The target is a glyoxalase-like domain-containing protein from Actinomycetes, with the sequence: MRLVWVLDTCDAERLAVFWGAALGYERDEADPPYIFLRDPGGLRPDLILQDVPEPKTGKNRMHLDIVVEDLHGEVSRLIGLGAVQRCAPVAEVNGGRLVVMADPEGNEFCVVREATFPEPVPATAKADG

The starting binder is an antibody Fv with the sequence: VH: QVQLQQSGAELVKPGASVKLSCKASGYNRYMPYVYWVKQRPGQGLEWIGEINLKTGDTNFNEKFKSKATLTVDKSSSTAYMQLSSLTSEDSAVYYCTRGSSFAYWGQGTLVTVSA VL: DIQMTQSPASLSVSVGETVTITCRASENINSELAWYQQKQGKSPQLLVYATVKLLDGVPSRFSGSGSGTQYSLKINSLQSEDFGSYYCQHVLYLPPTFGGGTKLEIK

The two are predicted to dock like this:
Amino acid sequence: MRLVWVLDTCDAERLAVFWGAALGYERDEADPPYIFLRDPGGLRPDLILQDVPEPKTGKNRMHLDIVVEDLHGEVSRLIGLGAVQRCAPVAEVNGGRLVVMADPEGNEFCVVREATFPEPVPATAKADG
Amino acid sequence: QVQLQQSGAELVKPGASVKLSCKASGYNRYMPYVYWVKQRPGQGLEWIGEINLKTGDTNFNEKFKSKATLTVDKSSSTAYMQLSSLTSEDSAVYYCTRGSSFAYWGQGTLVTVSA
Amino acid sequence: DIQMTQSPASLSVSVGETVTITCRASENINSELAWYQQKQGKSPQLLVYATVKLLDGVPSRFSGSGSGTQYSLKINSLQSEDFGSYYCQHVLYLPPTFGGGTKLEIK
């Protein structure tokens, strides 16, 4: 069994530019209506962009999480590529943080910094963890 | 790059057979098929059949099932079409194509059947 | 097999005119329809896929439309390079059959 993601879009070329740069994926030969993005390291699933005539009509019921250590840096990088930030950073109970983003066509995804399970550090009045 | 290079023109006699080739480059696991299309002079396009470059599996338009045989050399990604028992009705340009919407076409091979 | 009926079979028009070519499928093809242009002596070239999507580099004077069993290719403000033959094709089931073609000629 192999997992592949397919994202429907009204502009596969535009989304291939964005998601290729966002994920560091490379393009294989196109097969209209499909554009294929591949992880050059071979570890992450392919992302297939499929041109469709129907526009997006609601928020996505499934989305990608891009998990990084540097949340603000990654959000800034993705905005520079054409993403839109949809919320302020959300702190999670377990210490993680996420930012909801949208690609250039409005498809929602998250950038996530997972909780570091900090070992208890000696407490100081100003330390945040 | 996806490219399809077809063999050269053929002048053959009625009753003979001919074998046409189509070398496919730019293999992609999502585009394993080569399709074959016939076009008689001044006429439309007819889909003959398909062959999977990786498995050799074929499907045919029923009209051509007894006329055409499709094979592949998997190591060179070269598809072949053999046309048998040639008649003047087989005089045509034969194309190979690739892609779900037939985005990639070879240059065509002219087959002329004449006495 | 799904039969594709294309009309007109030929059309004599002048540069600057607007042309509509139609394609009817014998059953619902779910917008799995492509349009091709063929210049004399050349291979067919994909213009439109998925009924409405223009391949990159195709001029915006071309547009596709339709659904179900009825589809159209429209060419606004014809240019001299647009003359040639046009074909529709469904790509839903085997065999993926072509329409009979439309030859577009200079009046």

The site centres on a target loop running from Asp28 to Pro33, in which acidic residues precede a pair of prolines. Tyr34 and Phe36 follow on a strand, and Cys10, Asp51 and Pro53 form a neighbouring patch. At the outset, CDR-H1 lies against Glu29, Asp31 and Phe36, CDR-H3 hydrogen-bonds along the loop, and the light chain covers Pro32, Pro33 and the patch around Asp51. Binder residues carry the prefix H: or L: and are numbered sequentially along each chain, while unprefixed residues belong to the target. All structures and outcomes are computed predictions, untested by experiment. Each variant is built on and compared with the reference, the best design at that point.

H:Y33L, compared with the starting reference, is predicted to preserve affinity for the target. Although position 33 belongs to CDR-H1, neither tyrosine nor leucine makes a persistent contact there, so removing the ring costs no interaction with the target. The reference is unchanged.

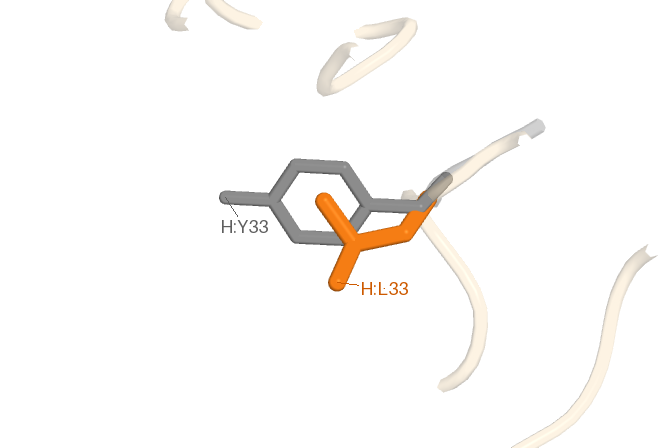
H:Y33L, with no target residue near enough to draw; close-ups show the old side chain in gray, the new one in orange and target residues in blue. Each close-up shows one of several predicted models, with close polar atoms joined by dashes; the text follows the consensus of the predictions, so the two can differ.

The H:S101L variant shows reduced predicted binding. H:Ser101, in CDR-H3, hydrogen-bonds to the backbone of Pro32, whereas the leucine variant cannot be placed reliably on the target. Leucine has no hydroxyl and needs more room, and either difference could matter so close to the target's main chain. Serine is retained.

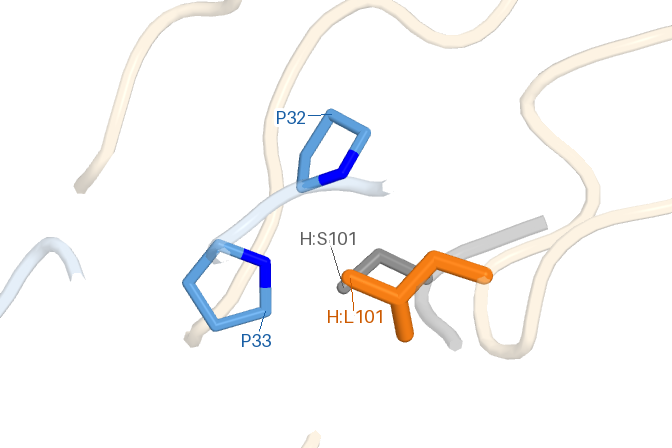
H:S101L beside Pro32 and Pro33 of the target.

Carrying H:G99P and L:Y49H, the binder is expected to attach less firmly. H:Gly99 only grazes Asp31, while the framework residue L:Tyr49 rests against Pro32, Pro33 and Asp51 and hydrogen-bonds to the last. The variant has no well-defined binding mode. Proline may constrain CDR-H3, and histidine offers a smaller, more polar ring, but their effects cannot be separated and neither is kept.

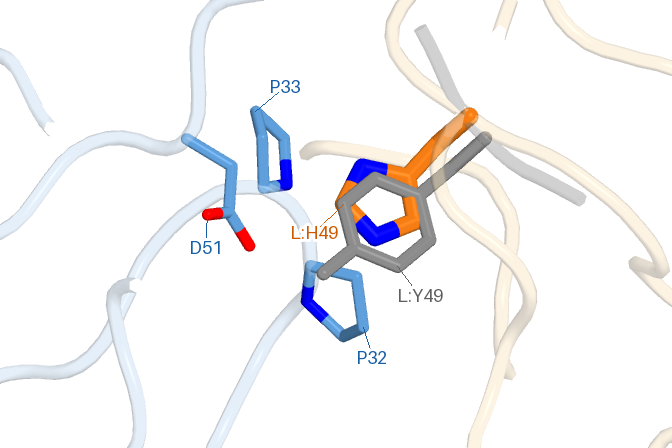
L:Y49H with Pro32, Pro33 and Asp51 of the target.

Modelled next is H:Y33V, which appears to leave binding unaffected. Valine, like tyrosine and leucine, forms no lasting contact with the target. The similar results for three side chains of different shape suggest that this position contributes little to recognition, and tyrosine stays.

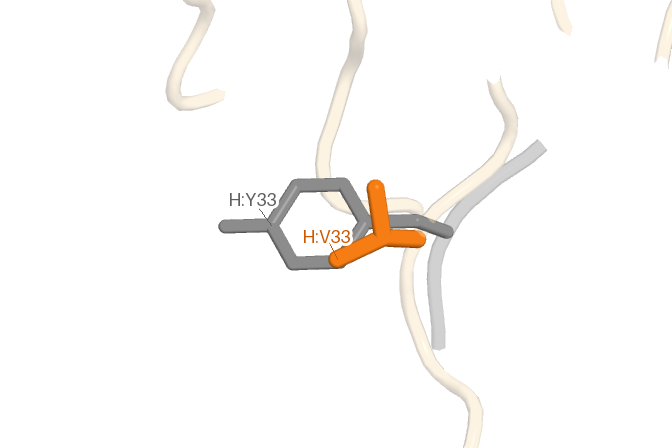
H:Y33V, with no target residue close enough to be shown.

Versus the reference, the combination of H:G26I and H:S101G is predicted to bind worse. H:Gly26, in CDR-H1, has no regular partner on the target, while glycine at 101 removes the hydroxyl next to Pro32. The model settles on no dependable arrangement of the complex. Exchanging glycine in either direction alters a loop's flexibility, so either substitution could be responsible, and both are dropped.

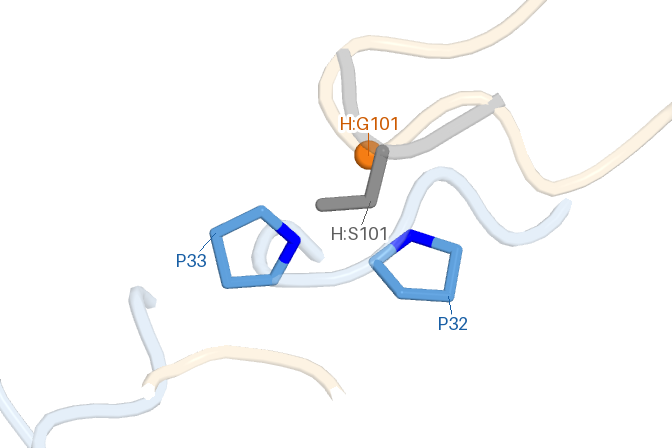
H:S101G near the target's Pro32 and Pro33.

L:Y49M is predicted to maintain affinity at about the level of the reference. Methionine still covers Pro32 and Pro33 but gives up the tyrosine's contact and hydrogen bond with Asp51. Nearby, L:Leu55 comes against Pro32, and L:Lys53 loses its nonpolar contact with Cys10. In this background, covering the prolines seems to matter more than bonding to the aspartate. With no net gain, tyrosine remains.

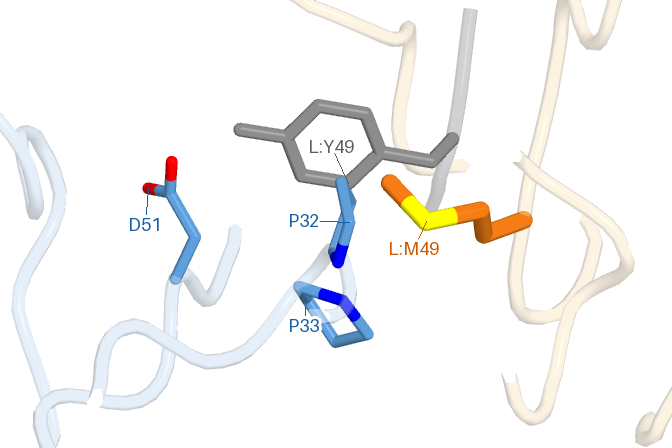
L:Y49M alongside Pro32, Pro33 and Asp51 of the target.

The H:N28Y variant shows improved binding in the prediction. The asparagine in CDR-H1 hydrogen-bonds to the backbone of Glu29; tyrosine bonds instead to the backbone of Ala30 and lies against Asp31. Its neighbour H:Arg29 gains a salt bridge with Asp28 and shifts its side-chain contact from Arg2 to the similarly charged Arg38. Contacts of H:Val2 with Glu29 and of H:Met31 with Asp31 are lost. The benefit plausibly comes from both the broader side chain and the resettling of CDR-H1 along the acidic loop. This variant becomes the reference.

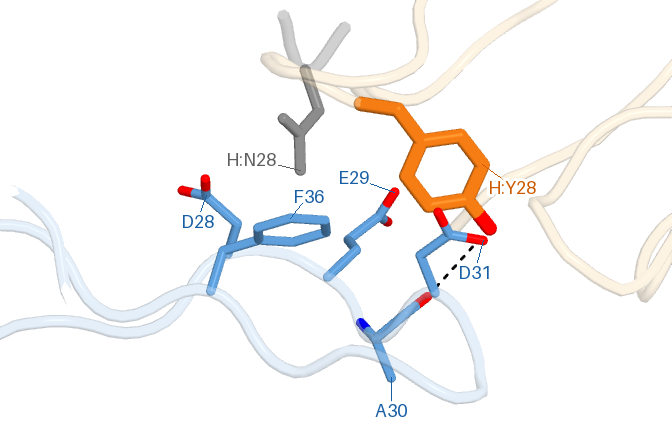
H:N28Y with the target loop from Asp28 to Asp31, and Phe36.

With L:K53F, the binder is expected to attach more firmly. In the current reference, this CDR-L2 lysine forms a salt bridge with Asp51 and a hydrogen bond to the backbone of Cys10. Phenylalanine can make neither, but spreads across Cys10, Asp51, Val52 and Pro53, and H:Met31 regains its contact with Asp31. Exposed salt bridges compete with water and often contribute little, so burying this largely nonpolar patch is probably worth more. L:Phe53 joins H:Tyr28 in the reference.

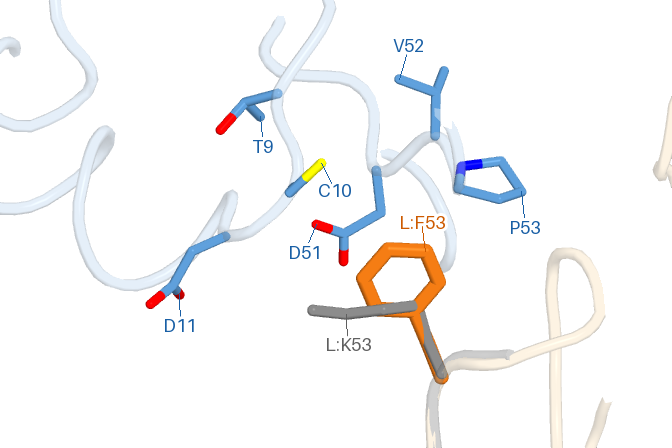
L:K53F against the target's Cys10, Asp51, Val52 and Pro53.

Modelled together, H:Y27F and H:S100L appear to impair binding. H:Tyr27 touches Asp28 and Glu29, and phenylalanine keeps neither contact. In CDR-H3, leucine preserves the main-chain hydrogen bond to Asp31 and the contact with Tyr34, but replaces the serine's side-chain bond to Asp31 with a nonpolar contact, a poor match for a carboxylate. H:Ala103 gains contact with Pro32, while L:Ser31 and L:Val52 part from Pro53. This variant alone cannot apportion the loss, and it is set aside.

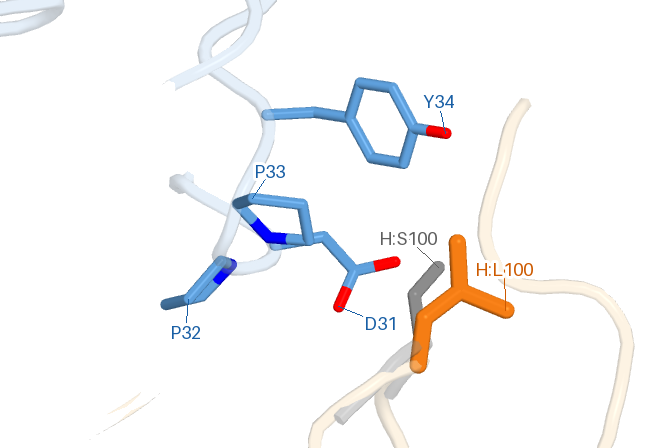
H:S100L with Asp31, Pro32, Pro33 and Tyr34 of the target.

Against the reference, H:S101G on its own binds worse in the model. Glycine still hydrogen-bonds to Pro32, now main chain to main chain, and H:Ala103 gains a contact with that proline. The contacts therefore do not fully explain the decline. Since both a larger and a smaller residue fare worse, serine may offer the useful combination of small size, a hydroxyl and less flexibility than glycine. It is kept.

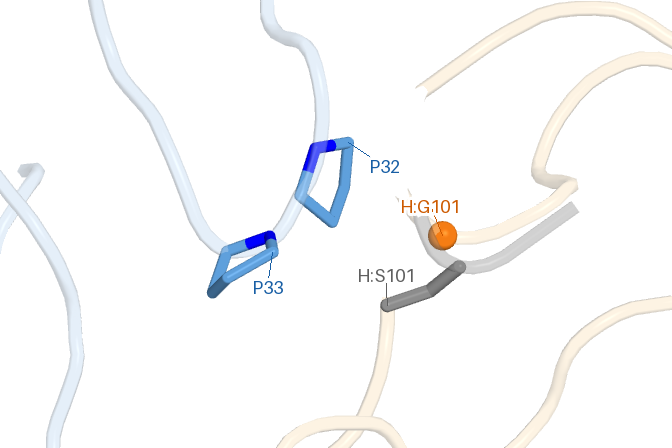
H:S101G next to Pro32 and Pro33 of the target.

L:F53N, compared with the reference, is predicted to reduce affinity greatly. Where phenylalanine spans Cys10, Asp51, Val52 and Pro53, asparagine leaves the complex without a credible geometry. Being short and polar, it supplies neither the ring's surface nor the reach and charge of the original lysine. This supports the inference that the patch favours broad nonpolar cover, and phenylalanine stays.

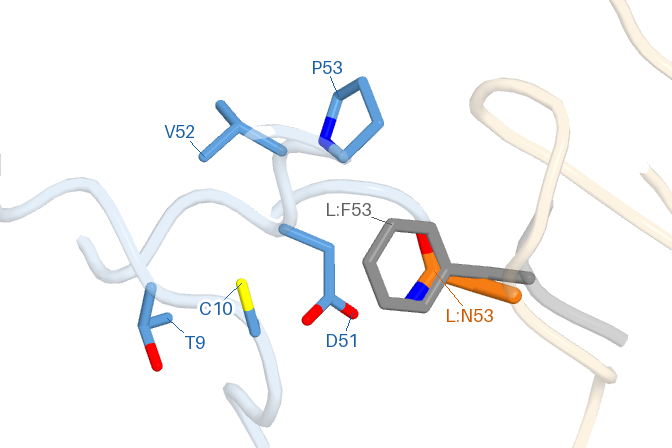
L:F53N beside the target's Cys10, Asp51, Val52 and Pro53.

The H:Y27F variant shows essentially unchanged predicted binding. Position 27 again loses its contacts with Asp28 and Glu29, but H:Tyr28 now lies against Glu29, which may compensate; L:Ser31 leaves Pro53. Because this substitution is tolerated alone on the same reference, H:S100L is the likelier cause of the decline when the two are paired. The reference keeps H:Tyr27.

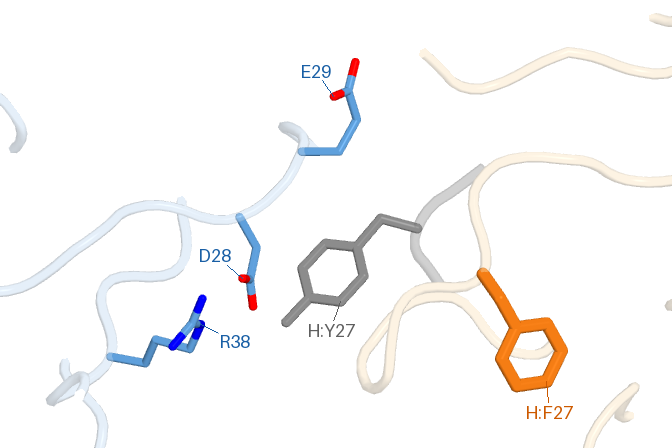
H:Y27F with Asp28, Glu29 and Arg38 of the target.

Carrying H:Y30K and H:Y104R, the binder is expected to attach about as firmly as the reference. H:Tyr30, in CDR-H1, hydrogen-bonds to Arg2 and Asp46 and rests against Phe36, Asp46 and Ile48. Lysine keeps the Phe36 contact and forms a salt bridge with Asp46, but brings a positive charge near Arg2. H:Arg29, meanwhile, loses both its own salt bridge with Asp46 and its unfavourable proximity to Arg2. In CDR-H3, arginine at 104 gives up the tyrosine's hydrogen bond to the Ala30 backbone and only brushes Glu29. Gains and losses may cancel, and neither substitution is adopted.

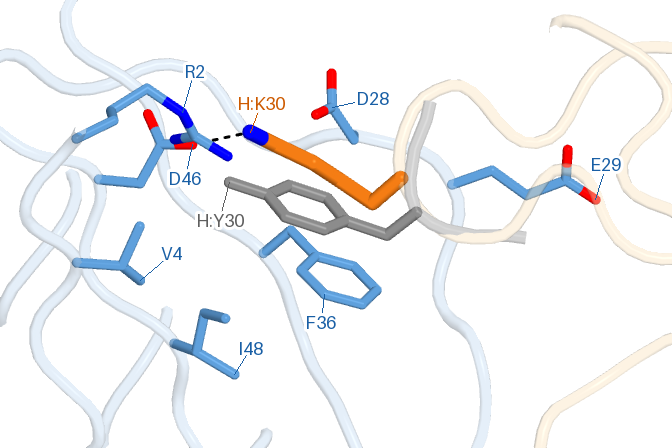
H:Y30K among the target's Arg2, Asp28, Phe36, Asp46 and Ile48.

When L:Y49N and L:T51K are modelled, they appear to impair binding severely. L:Tyr49 covers Pro32 and Pro33 and bonds to Asp51, whereas L:Thr51, in CDR-L2, has no consistent target contact. No reliable complex emerges for the pair. Asparagine is probably too small and polar to cover the prolines as tyrosine or methionine does, although the added lysine may also contribute. Both are discarded.

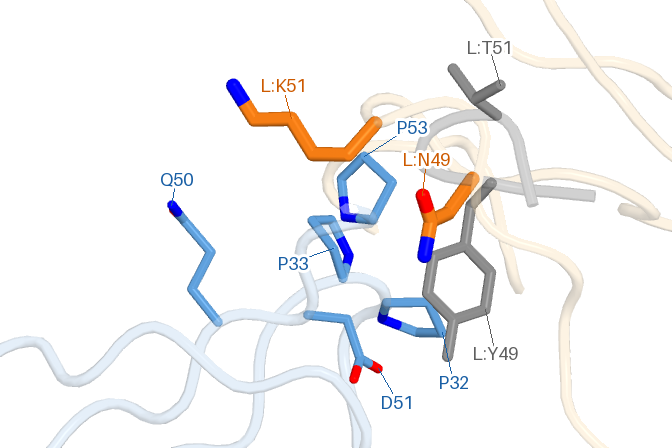
L:Y49N and L:T51K near Pro32, Pro33, Gln50, Asp51 and Pro53 of the target.

Versus the reference, the variant with H:Y30H and L:V52I is predicted to bind better. Histidine keeps the contact with Phe36 but exchanges the tyrosine's interactions with Arg2, Asp46 and Ile48 for a hydrogen bond and close contact with Asp28. In CDR-L2, isoleucine meets Pro53 as valine does, with slightly more nonpolar surface. H:Arg29 no longer leans against Arg38, and H:Tyr104 loses its bond to Ala30. A compact polar ring may suit the space by Asp28, and isoleucine may fit the proline more closely, but neither is tested alone. Both enter the reference.

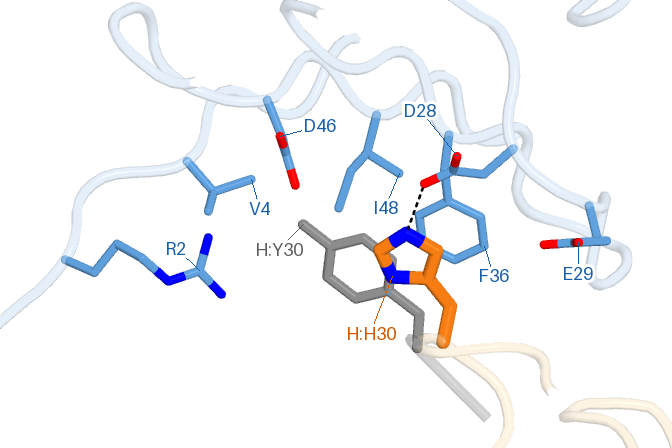
H:Y30H with Arg2, Asp28, Phe36, Asp46 and Ile48 of the target.

The pair H:Y28R and L:Y49L is predicted to lower affinity sharply. In this reference H:Tyr28 rests against Glu29; arginine keeps that contact and adds a salt bridge. Leucine at 49 still touches Pro32 and Pro33 but loses both the contact and the hydrogen bond with Asp51. Methionine gives up the same interactions without penalty in the starting background, so the contacts do not readily explain so large a drop. The loss of either aromatic ring, or of both, may be responsible, and the reference stands.

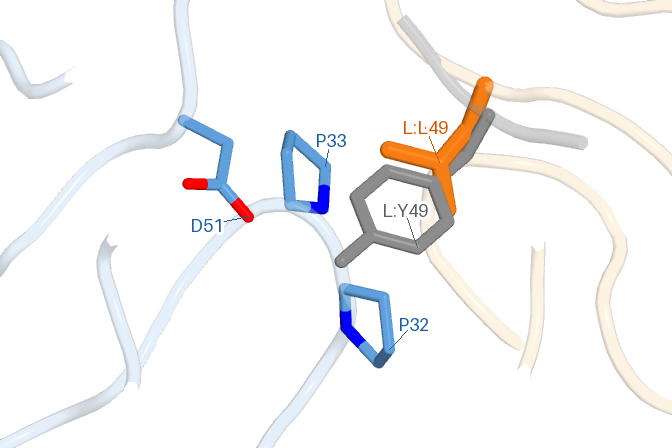
L:Y49L beside the target's Pro32, Pro33 and Asp51.

The best design overall thus carries H:N28Y, H:Y30H, L:V52I and L:K53F. It is predicted to bind far better than the starting Fv, although its modelled interface is only moderately certain. Its sequence is: VH: QVQLQQSGAELVKPGASVKLSCKASGYYRHMPYVYWVKQRPGQGLEWIGEINLKTGDTNFNEKFKSKATLTVDKSSSTAYMQLSSLTSEDSAVYYCTRGSSFAYWGQGTLVTVSA VL: DIQMTQSPASLSVSVGETVTITCRASENINSELAWYQQKQGKSPQLLVYATIFLLDGVPSRFSGSGSGTQYSLKINSLQSEDFGSYYCQHVLYLPPTFGGGTKLEIK

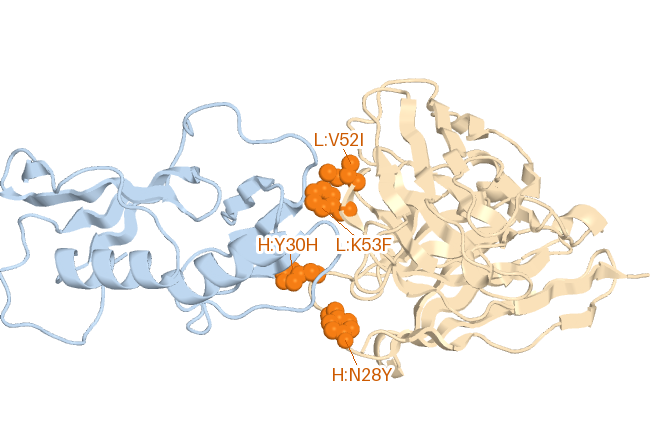
The whole final complex, with the target in pale blue, the binder in pale orange and side chains that differ from the start as orange spheres.

Taken together, the predictions favour a binder that hydrogen-bonds to the acidic loop and covers the nonpolar surface beside it. On the heavy chain, this means tyrosine at 28 along the loop and serines at 100 and 101 bonding to Asp31 and Pro32, with H:Arg29 pairing with Asp28 and H:Met31 against Asp31. On the light chain, it means phenylalanine at 53 over Cys10, Asp51, Val52 and Pro53, and tyrosine at 49 over Pro32 and Pro33, where methionine is tolerated in the starting background. H:His30, between Asp28 and Phe36, and L:Ile52, against Pro53, are favoured as a pair. Heavy-chain position 33 accepts smaller nonpolar residues and position 27 accepts phenylalanine, without benefit.

The predictions argue against a short polar residue at L:53, leucine or glycine at H:101 and, less directly, leucine at H:100. Histidine, asparagine and leucine at L:49 also warrant caution, though each appears only alongside another substitution. Despite the acidity of the site, no variant that adds lysine or arginine improves predicted binding, whereas the two gains traceable to single substitutions both come from introducing an aromatic ring.